# Side chains at the interface of a VapC minibinder

The target is the ribonuclease VapC from the Terrabacteria group.

Target sequence: MTVYYADTSAVVSAFVADEPQHSELRELLFGGDHRVLTSELTRIEWANVMTAAERTGRIPDACEFLDEFDALGRDAALGLIPFRPARVFRPAQRLVAENHPLRTLGALHLAVAMHETADLTGGEPITLVTRDERQADAAKANGLLVY

Starting minibinder sequence: MEKYIVIAELADGEEAEELQEGFAEKYGAVSMGLYRNRERGTYRALIREAEGRAAKARKESYSSALERWEAFARELREKYTVVSLELKEVRRSR

Predicted structure:
Amino acid sequence: MTVYYADTSAVVSAFVADEPQHSELRELLFGGDHRVLTSELTRIEWANVMTAAERTGRIPDACEFLDEFDALGRDAALGLIPFRPARVFRPAQRLVAENHPLRTLGALHLAVAMHETADLTGGEPITLVTRDERQADAAKANGLLVY
Amino acid sequence: MEKYIVIAELADGEEAEELQEGFAEKYGAVSMGLYRNRERGTYRALIREAEGRAAKARKESYSSALERWEAFARELREKYTVVSLELKEVRRSR
């Protein structure tokens, strides 16, 4: 059974019907019995995405969609990994330095996926789900499985 | 203009998939974020107004957005096994 780590791009695509790859990602992340993990950092990126989507008319009310992120965690549709800077900042610093053009938030997601999931999976492999090519490339370069 | 969303929680996964795939389009709406509530074993979807001819025809059939969305909520309850349903007005008018 595969454990997924989904970054913000994947979670948004699985949730919002007019996103590219929506049907595939919804089925993958929300439709089955797979464990899906993400970072508490996704909460902040989600807010940015939903606020921008409201401004462009894609959704009617960003505030309701912020509440929906809480619902995803509460309902165990996503396992939310607490953010622990002491565990991930130095790995993320190295990831940024070695994997141009990976930027700060992408490096933090990758560091969380690589370093904060082993205890949760009991040694099961974790597969990154992302629509960001920079994230996917950096993950592959560092030996992580990518969907 | 006043806008609404519906948050529906259904008991049955096949009904939830039907809602996702077509029922809401019949009423000029689109569902978003269908997922399983793993704590309750139910299925949650958020439904918003679509653009297009069906949505326009439905707007013409009702005197207000609230009436239109209340009718939609009743039709959901009549057709599906609804565990909970919340009709919410979008806080900001445009």

Every structure and binding outcome here is a computed prediction, and none has been measured.

## The binder's central strands

The first mutant carries Arg44Asn, on the binder's fourth strand, where arginine forms a salt bridge with target Glu68 and lies near the like-charged target Arg74. It ranks far below the starting design, which remains the running best. No reliable bound arrangement emerges, probably because a short, neutral asparagine cannot replace the salt bridge.

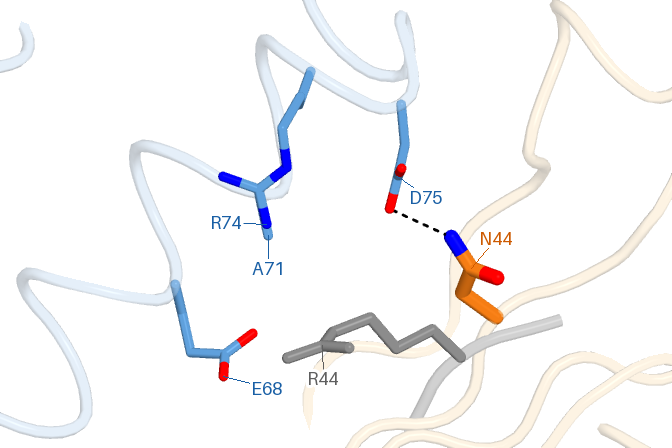
Arg44Asn, with the old side chain in gray, the new one in orange, and target Glu68, Ala71, Arg74 and Asp75 in blue. In every panel, a dashed line is a polar contact in that particular model; a bond that most other predictions lack is treated as absent in the text.

Met32Ala trims a second-strand methionine that rests against target Val16 and Phe65. Predicted binding is essentially unchanged, and methionine stays. Alanine keeps only the Phe65 contact, while binder Arg91 gains a backbone hydrogen bond to target Asp61. Methionine's full length appears dispensable.

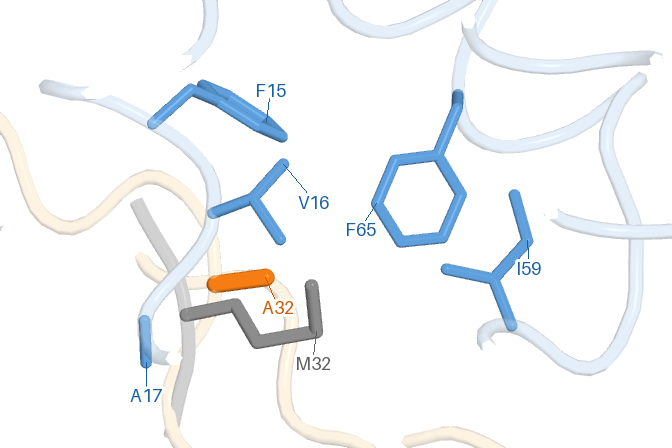
Met32Ala beside target Phe15, Val16 and Phe65.

Arg44Phe puts an aromatic ring in place of the arginine paired with target Glu68. This mutant is predicted to bind far more weakly and cannot be placed with confidence. Since neither a small polar group nor a large hydrophobic one serves here, arginine's charge and reach are likely what matter.

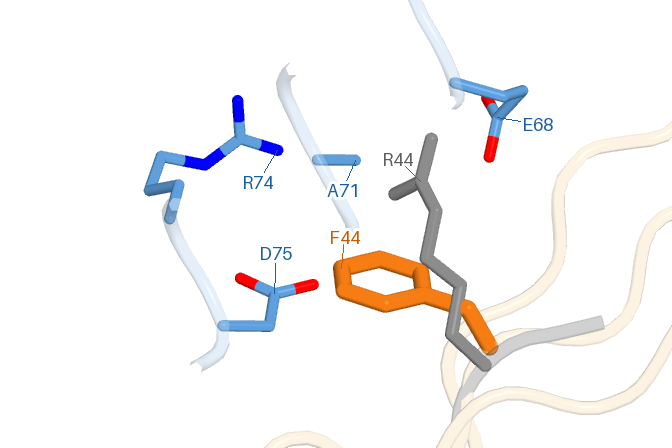
Arg44Phe, laid onto the earlier design's pose, near target Glu68 and Arg74.

## The third strand and its neighbors

Asn37Tyr enlarges a third-strand residue that sits against target Asp75 and hydrogen bonds to it. The mutant underperforms badly in silico. Its position on the target is uncertain, but the ring may be too large to preserve asparagine's close polar contact.

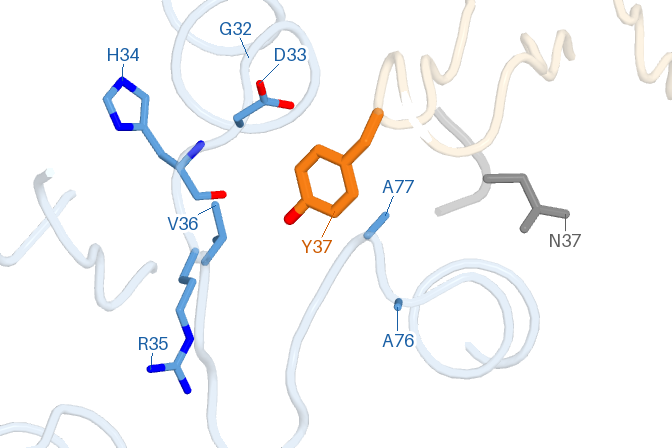
Asn37Tyr, overlaid on the earlier pose, with target Asp33, His34, Ala76 and Ala77.

Tyr35Glu, on the same strand, replaces a tyrosine that nestles among target Phe30, Leu72, Asp75 and Ala77 and hydrogen bonds to Asp75. The edit is predicted to weaken binding greatly, leaving no convincing complex. Glutamate plausibly costs twice, removing the ring from a largely hydrophobic patch and bringing negative charge toward Asp75.

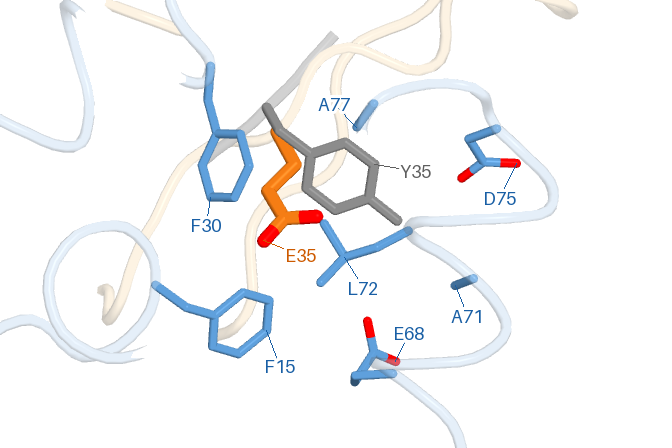
Tyr35Glu, overlaid on the earlier pose, among target Phe30, Leu72, Asp75 and Ala77.

Arg38Asp alters the loop after that strand. Here arginine touches target Ala76, hydrogen bonds to the backbone of target Gly32, and shares a main-chain hydrogen bond with target Asp75. The mutant ranks far lower and has no dependable pose. Aspartate holds its carboxylate close to the main chain, where it may disturb the loop's shape.

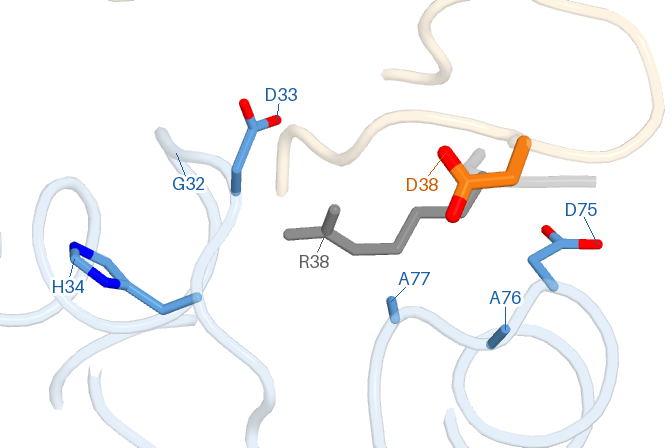
Arg38Asp near target Gly32, Asp33, Asp75 and Ala76.

Next along the loop, Glu39Trp replaces a glutamate lying against target Asp75 and Ala76. It is predicted to diminish binding sharply. There are no trustworthy new contacts to inspect, though the bulky indole may not fit where the loop meets the target.

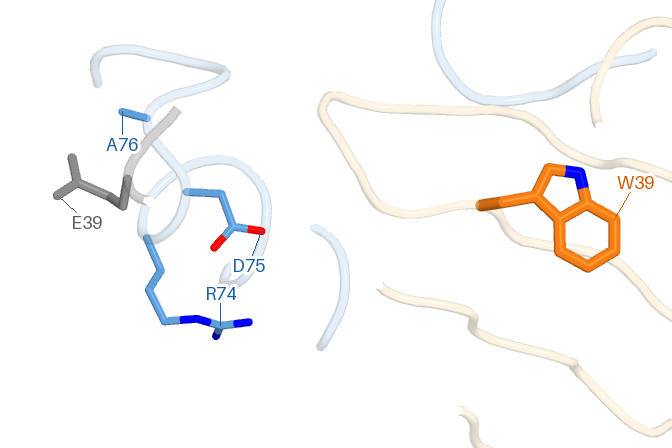
Glu39Trp, overlaid on the earlier pose, beside target Arg74, Asp75 and Ala76.

Arg38Ile puts a hydrophobic side chain at the position linking target Gly32, Asp75 and Ala76. Much weaker binding is predicted, with no settled placement. Isoleucine branches at its beta carbon, right beside the backbone, which could hinder the conformation behind the loop's hydrogen bonds.

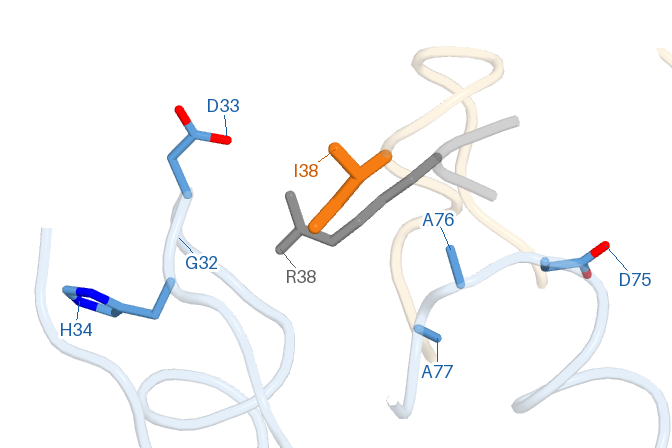
Arg38Ile with target Gly32, Asp75 and Ala76.

Back on the second strand, Met32Val changes the side chain touching target Val16 and Phe65. The mutant ranks lower, and its bound geometry is unresolved. Because the smaller alanine is tolerated, lost bulk is an unlikely cause; valine's branched shape may instead fit poorly.

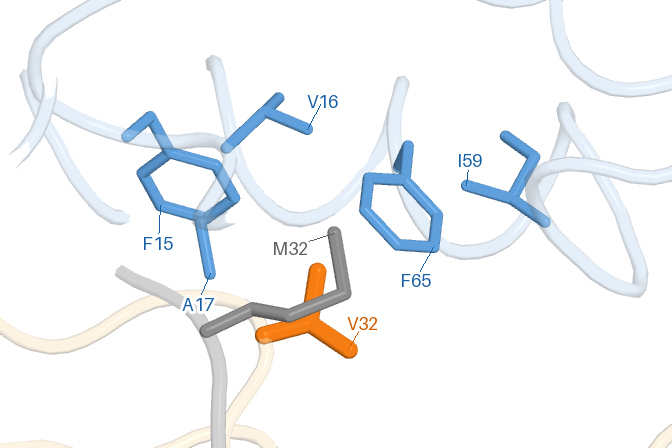
Met32Val beside target Phe15, Val16 and Phe65.

Glu39Val gives the loop a small, neutral residue where glutamate meets target Asp75 and Ala76. It outperforms the starting design in silico and becomes the running best. Valine touches only Asp75, so the benefit may come from removing a negative charge beside that aspartate without adding tryptophan's bulk.

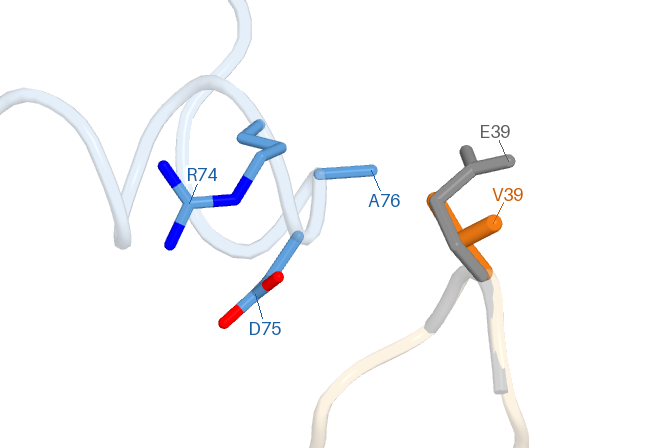
Glu39Val beside target Arg74, Asp75 and Ala76.

Gly33Val adds a side chain between the second and third strands, where glycine makes a main-chain hydrogen bond with target Phe15. The mutant ranks far below the running best and yields no credible complex. Glycine's small size and flexibility probably allow a close approach of the two backbones that valine obstructs.

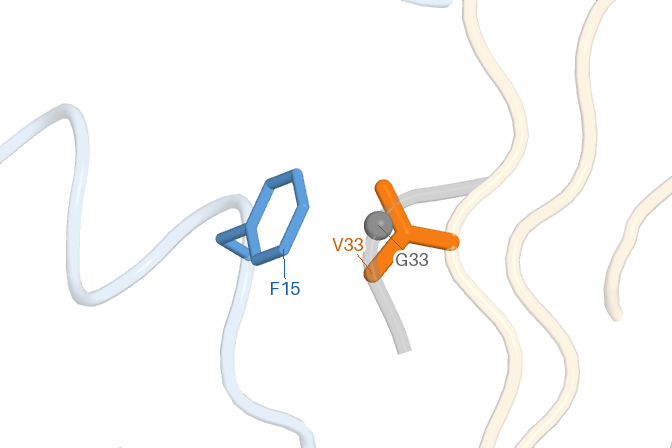
Gly33Val next to target Phe15.

Ser31Ala removes the hydroxyl from a second-strand residue that only grazes target Ala17. The edit is predicted to boost binding and joins Glu39Val in the running best. Alanine makes the same glancing contact, so the contacts do not explain the gain.

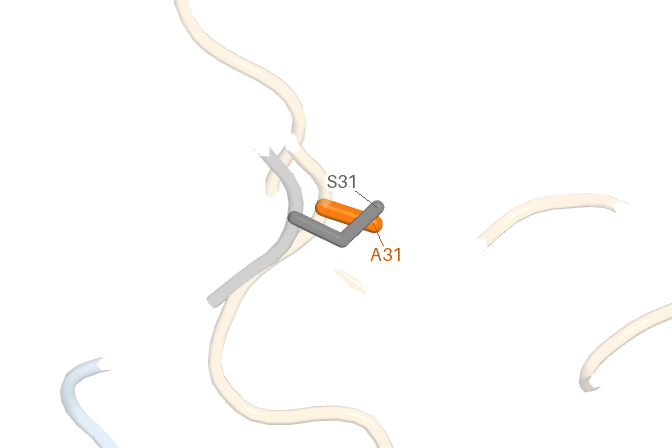
Ser31Ala, with no target residue close enough to be drawn.

Asn37Arg places a positive charge where asparagine hydrogen bonds to target Asp75. In silico, it underperforms by a wide margin, and no reliable pose is found. Together with the tyrosine result, this suggests that the site needs a compact side chain, and that an opposite charge cannot make up for poor fit.

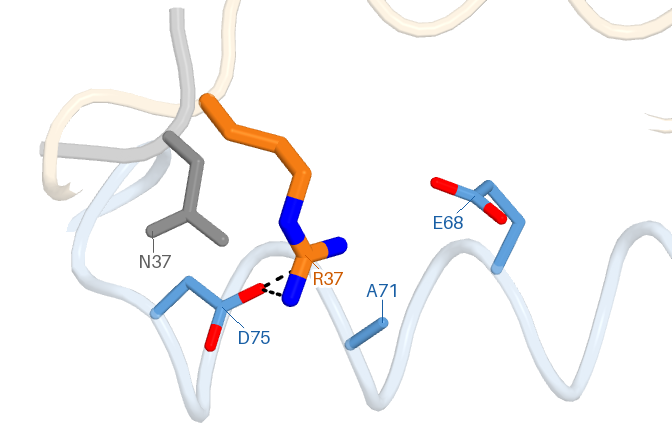
Asn37Arg near target Glu68, Ala71 and Asp75.

Arg38Val shortens the loop residue that engages target Gly32, Asp75 and Ala76. This mutant is predicted to bind much more weakly, with its placement left in doubt. Valine shares isoleucine's beta branch, supporting the idea that crowding near the backbone upsets this loop.

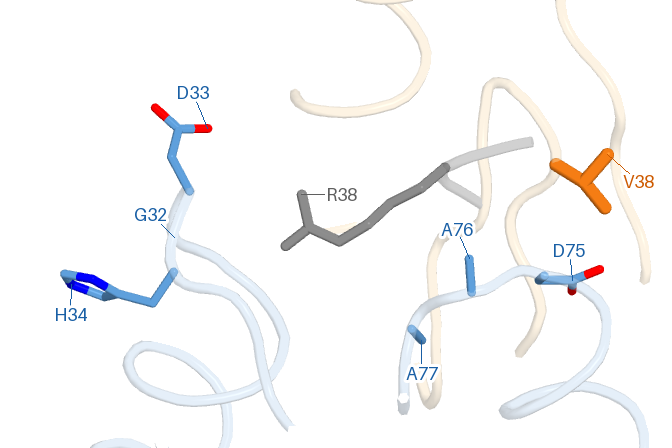
Arg38Val, overlaid on the earlier pose, with target Gly32, Asp75 and Ala76.

## The flanks of the sheet and the first helix

Arg48Tyr changes a fourth-strand arginine that hydrogen bonds to the backbone of target Arg58 and leans on target Pro60. The edit is predicted to strengthen binding and is carried forward. Tyrosine lies against target Ile59, Pro60 and Phe65, a hydrophobic patch that probably suits an aromatic ring better than a charged group.

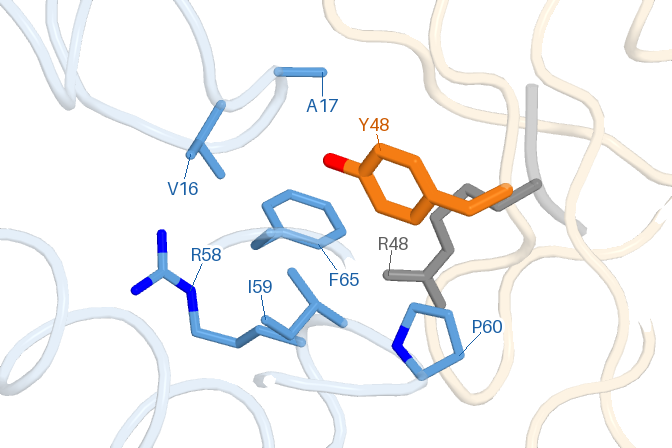
Arg48Tyr among target Arg58, Ile59, Pro60 and Phe65.

Arg38Glu reverses the charge of the loop arginine, which in the running best forms a salt bridge with target Asp33 alongside its contacts with target Gly32, Asp75 and Ala76. The mutant ranks about level, so arginine stays. Glutamate loses the Gly32 and Asp33 contacts but keeps the main-chain bond to Asp75 and still touches Ala76, while binder Arg36 now meets target Gly32.

Positive charge therefore seems optional at this position. Arginine and glutamate are both fairly long and unbranched near the backbone, which may set them apart from aspartate, isoleucine and valine. Those edits were made on earlier designs, however, so the comparison is imperfect.

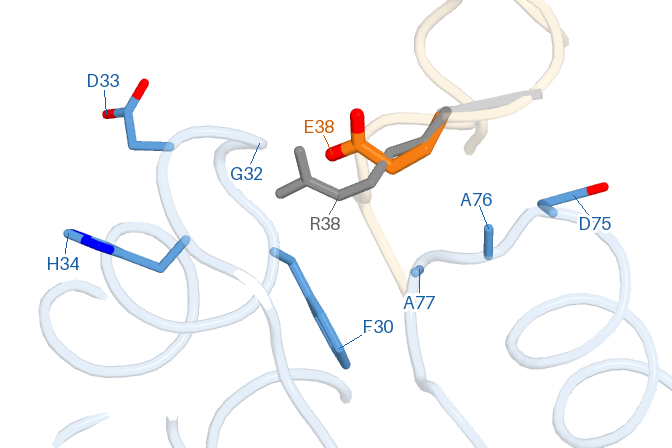
Arg38Glu near target Gly32, Asp33, Asp75 and Ala76.

Glu17Arg reverses a charge on the binder's first helix, where glutamate pairs with target Arg26 but also sits near target Glu27. The mutant is predicted to bind more tightly and becomes the running best. The new arginine lies near the like-charged Arg26, yet binder Glu21 takes over the salt bridge. Binder Met32 also gains contact with target Ala17, and binder Arg36 with target Gly32. The benefit may come from these shifts and from relieving repulsion with Glu27.

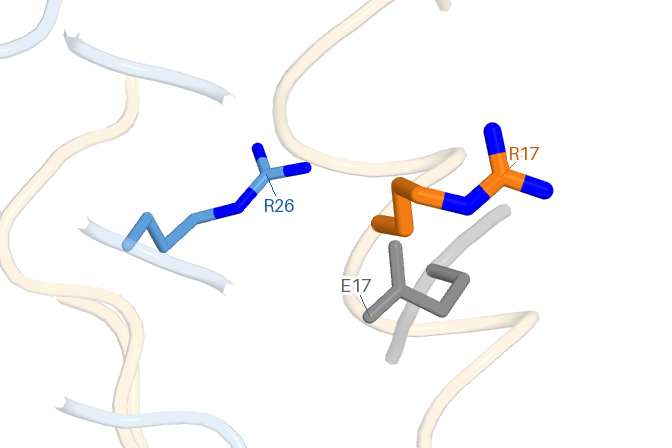
Glu17Arg beside target Arg26.

## The interface as a whole

The best design overall carries Glu17Arg/Ser31Ala/Glu39Val/Arg48Tyr. It ranks far higher than the start, and its interface is predicted with confidence.

Final minibinder sequence: MEKYIVIAELADGEEARELQEGFAEKYGAVAMGLYRNRVRGTYRALIYEAEGRAAKARKESYSSALERWEAFARELREKYTVVSLELKEVRRSR

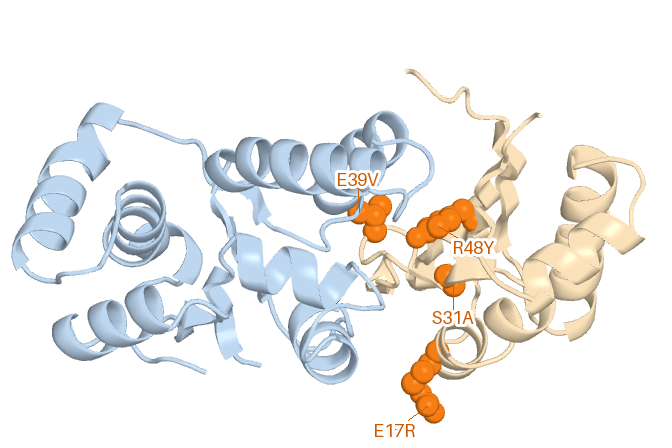
The final complex, with the target in pale blue, the binder in pale orange, and side chains that differ from the start as orange spheres.

The predictions favor a binder that keeps a closely fitted center. That means an aromatic hydrogen bond donor, Tyr35, against target Phe30, Leu72 and Asp75; a compact polar Asn37 at target Asp75; and a long, positive Arg44 reaching target Glu68. Main-chain hydrogen bonds appear best served by glycine at binder position 33 and a long, flexible side chain at 38.

Around this center, the predictions favor alanine at binder position 31, methionine or alanine at 32, a small neutral residue at 39, and tyrosine at 48 against target Ile59, Pro60 and Phe65. On the binder's helix they prefer Arg17, with Glu21 supplying the acidic partner for target Arg26.

They disfavor valine at binder positions 32 and 33, glutamate at 35, large side chains at 37, aspartate or beta branching at 38, tryptophan's bulk at 39, and loss of the positive charge at 44.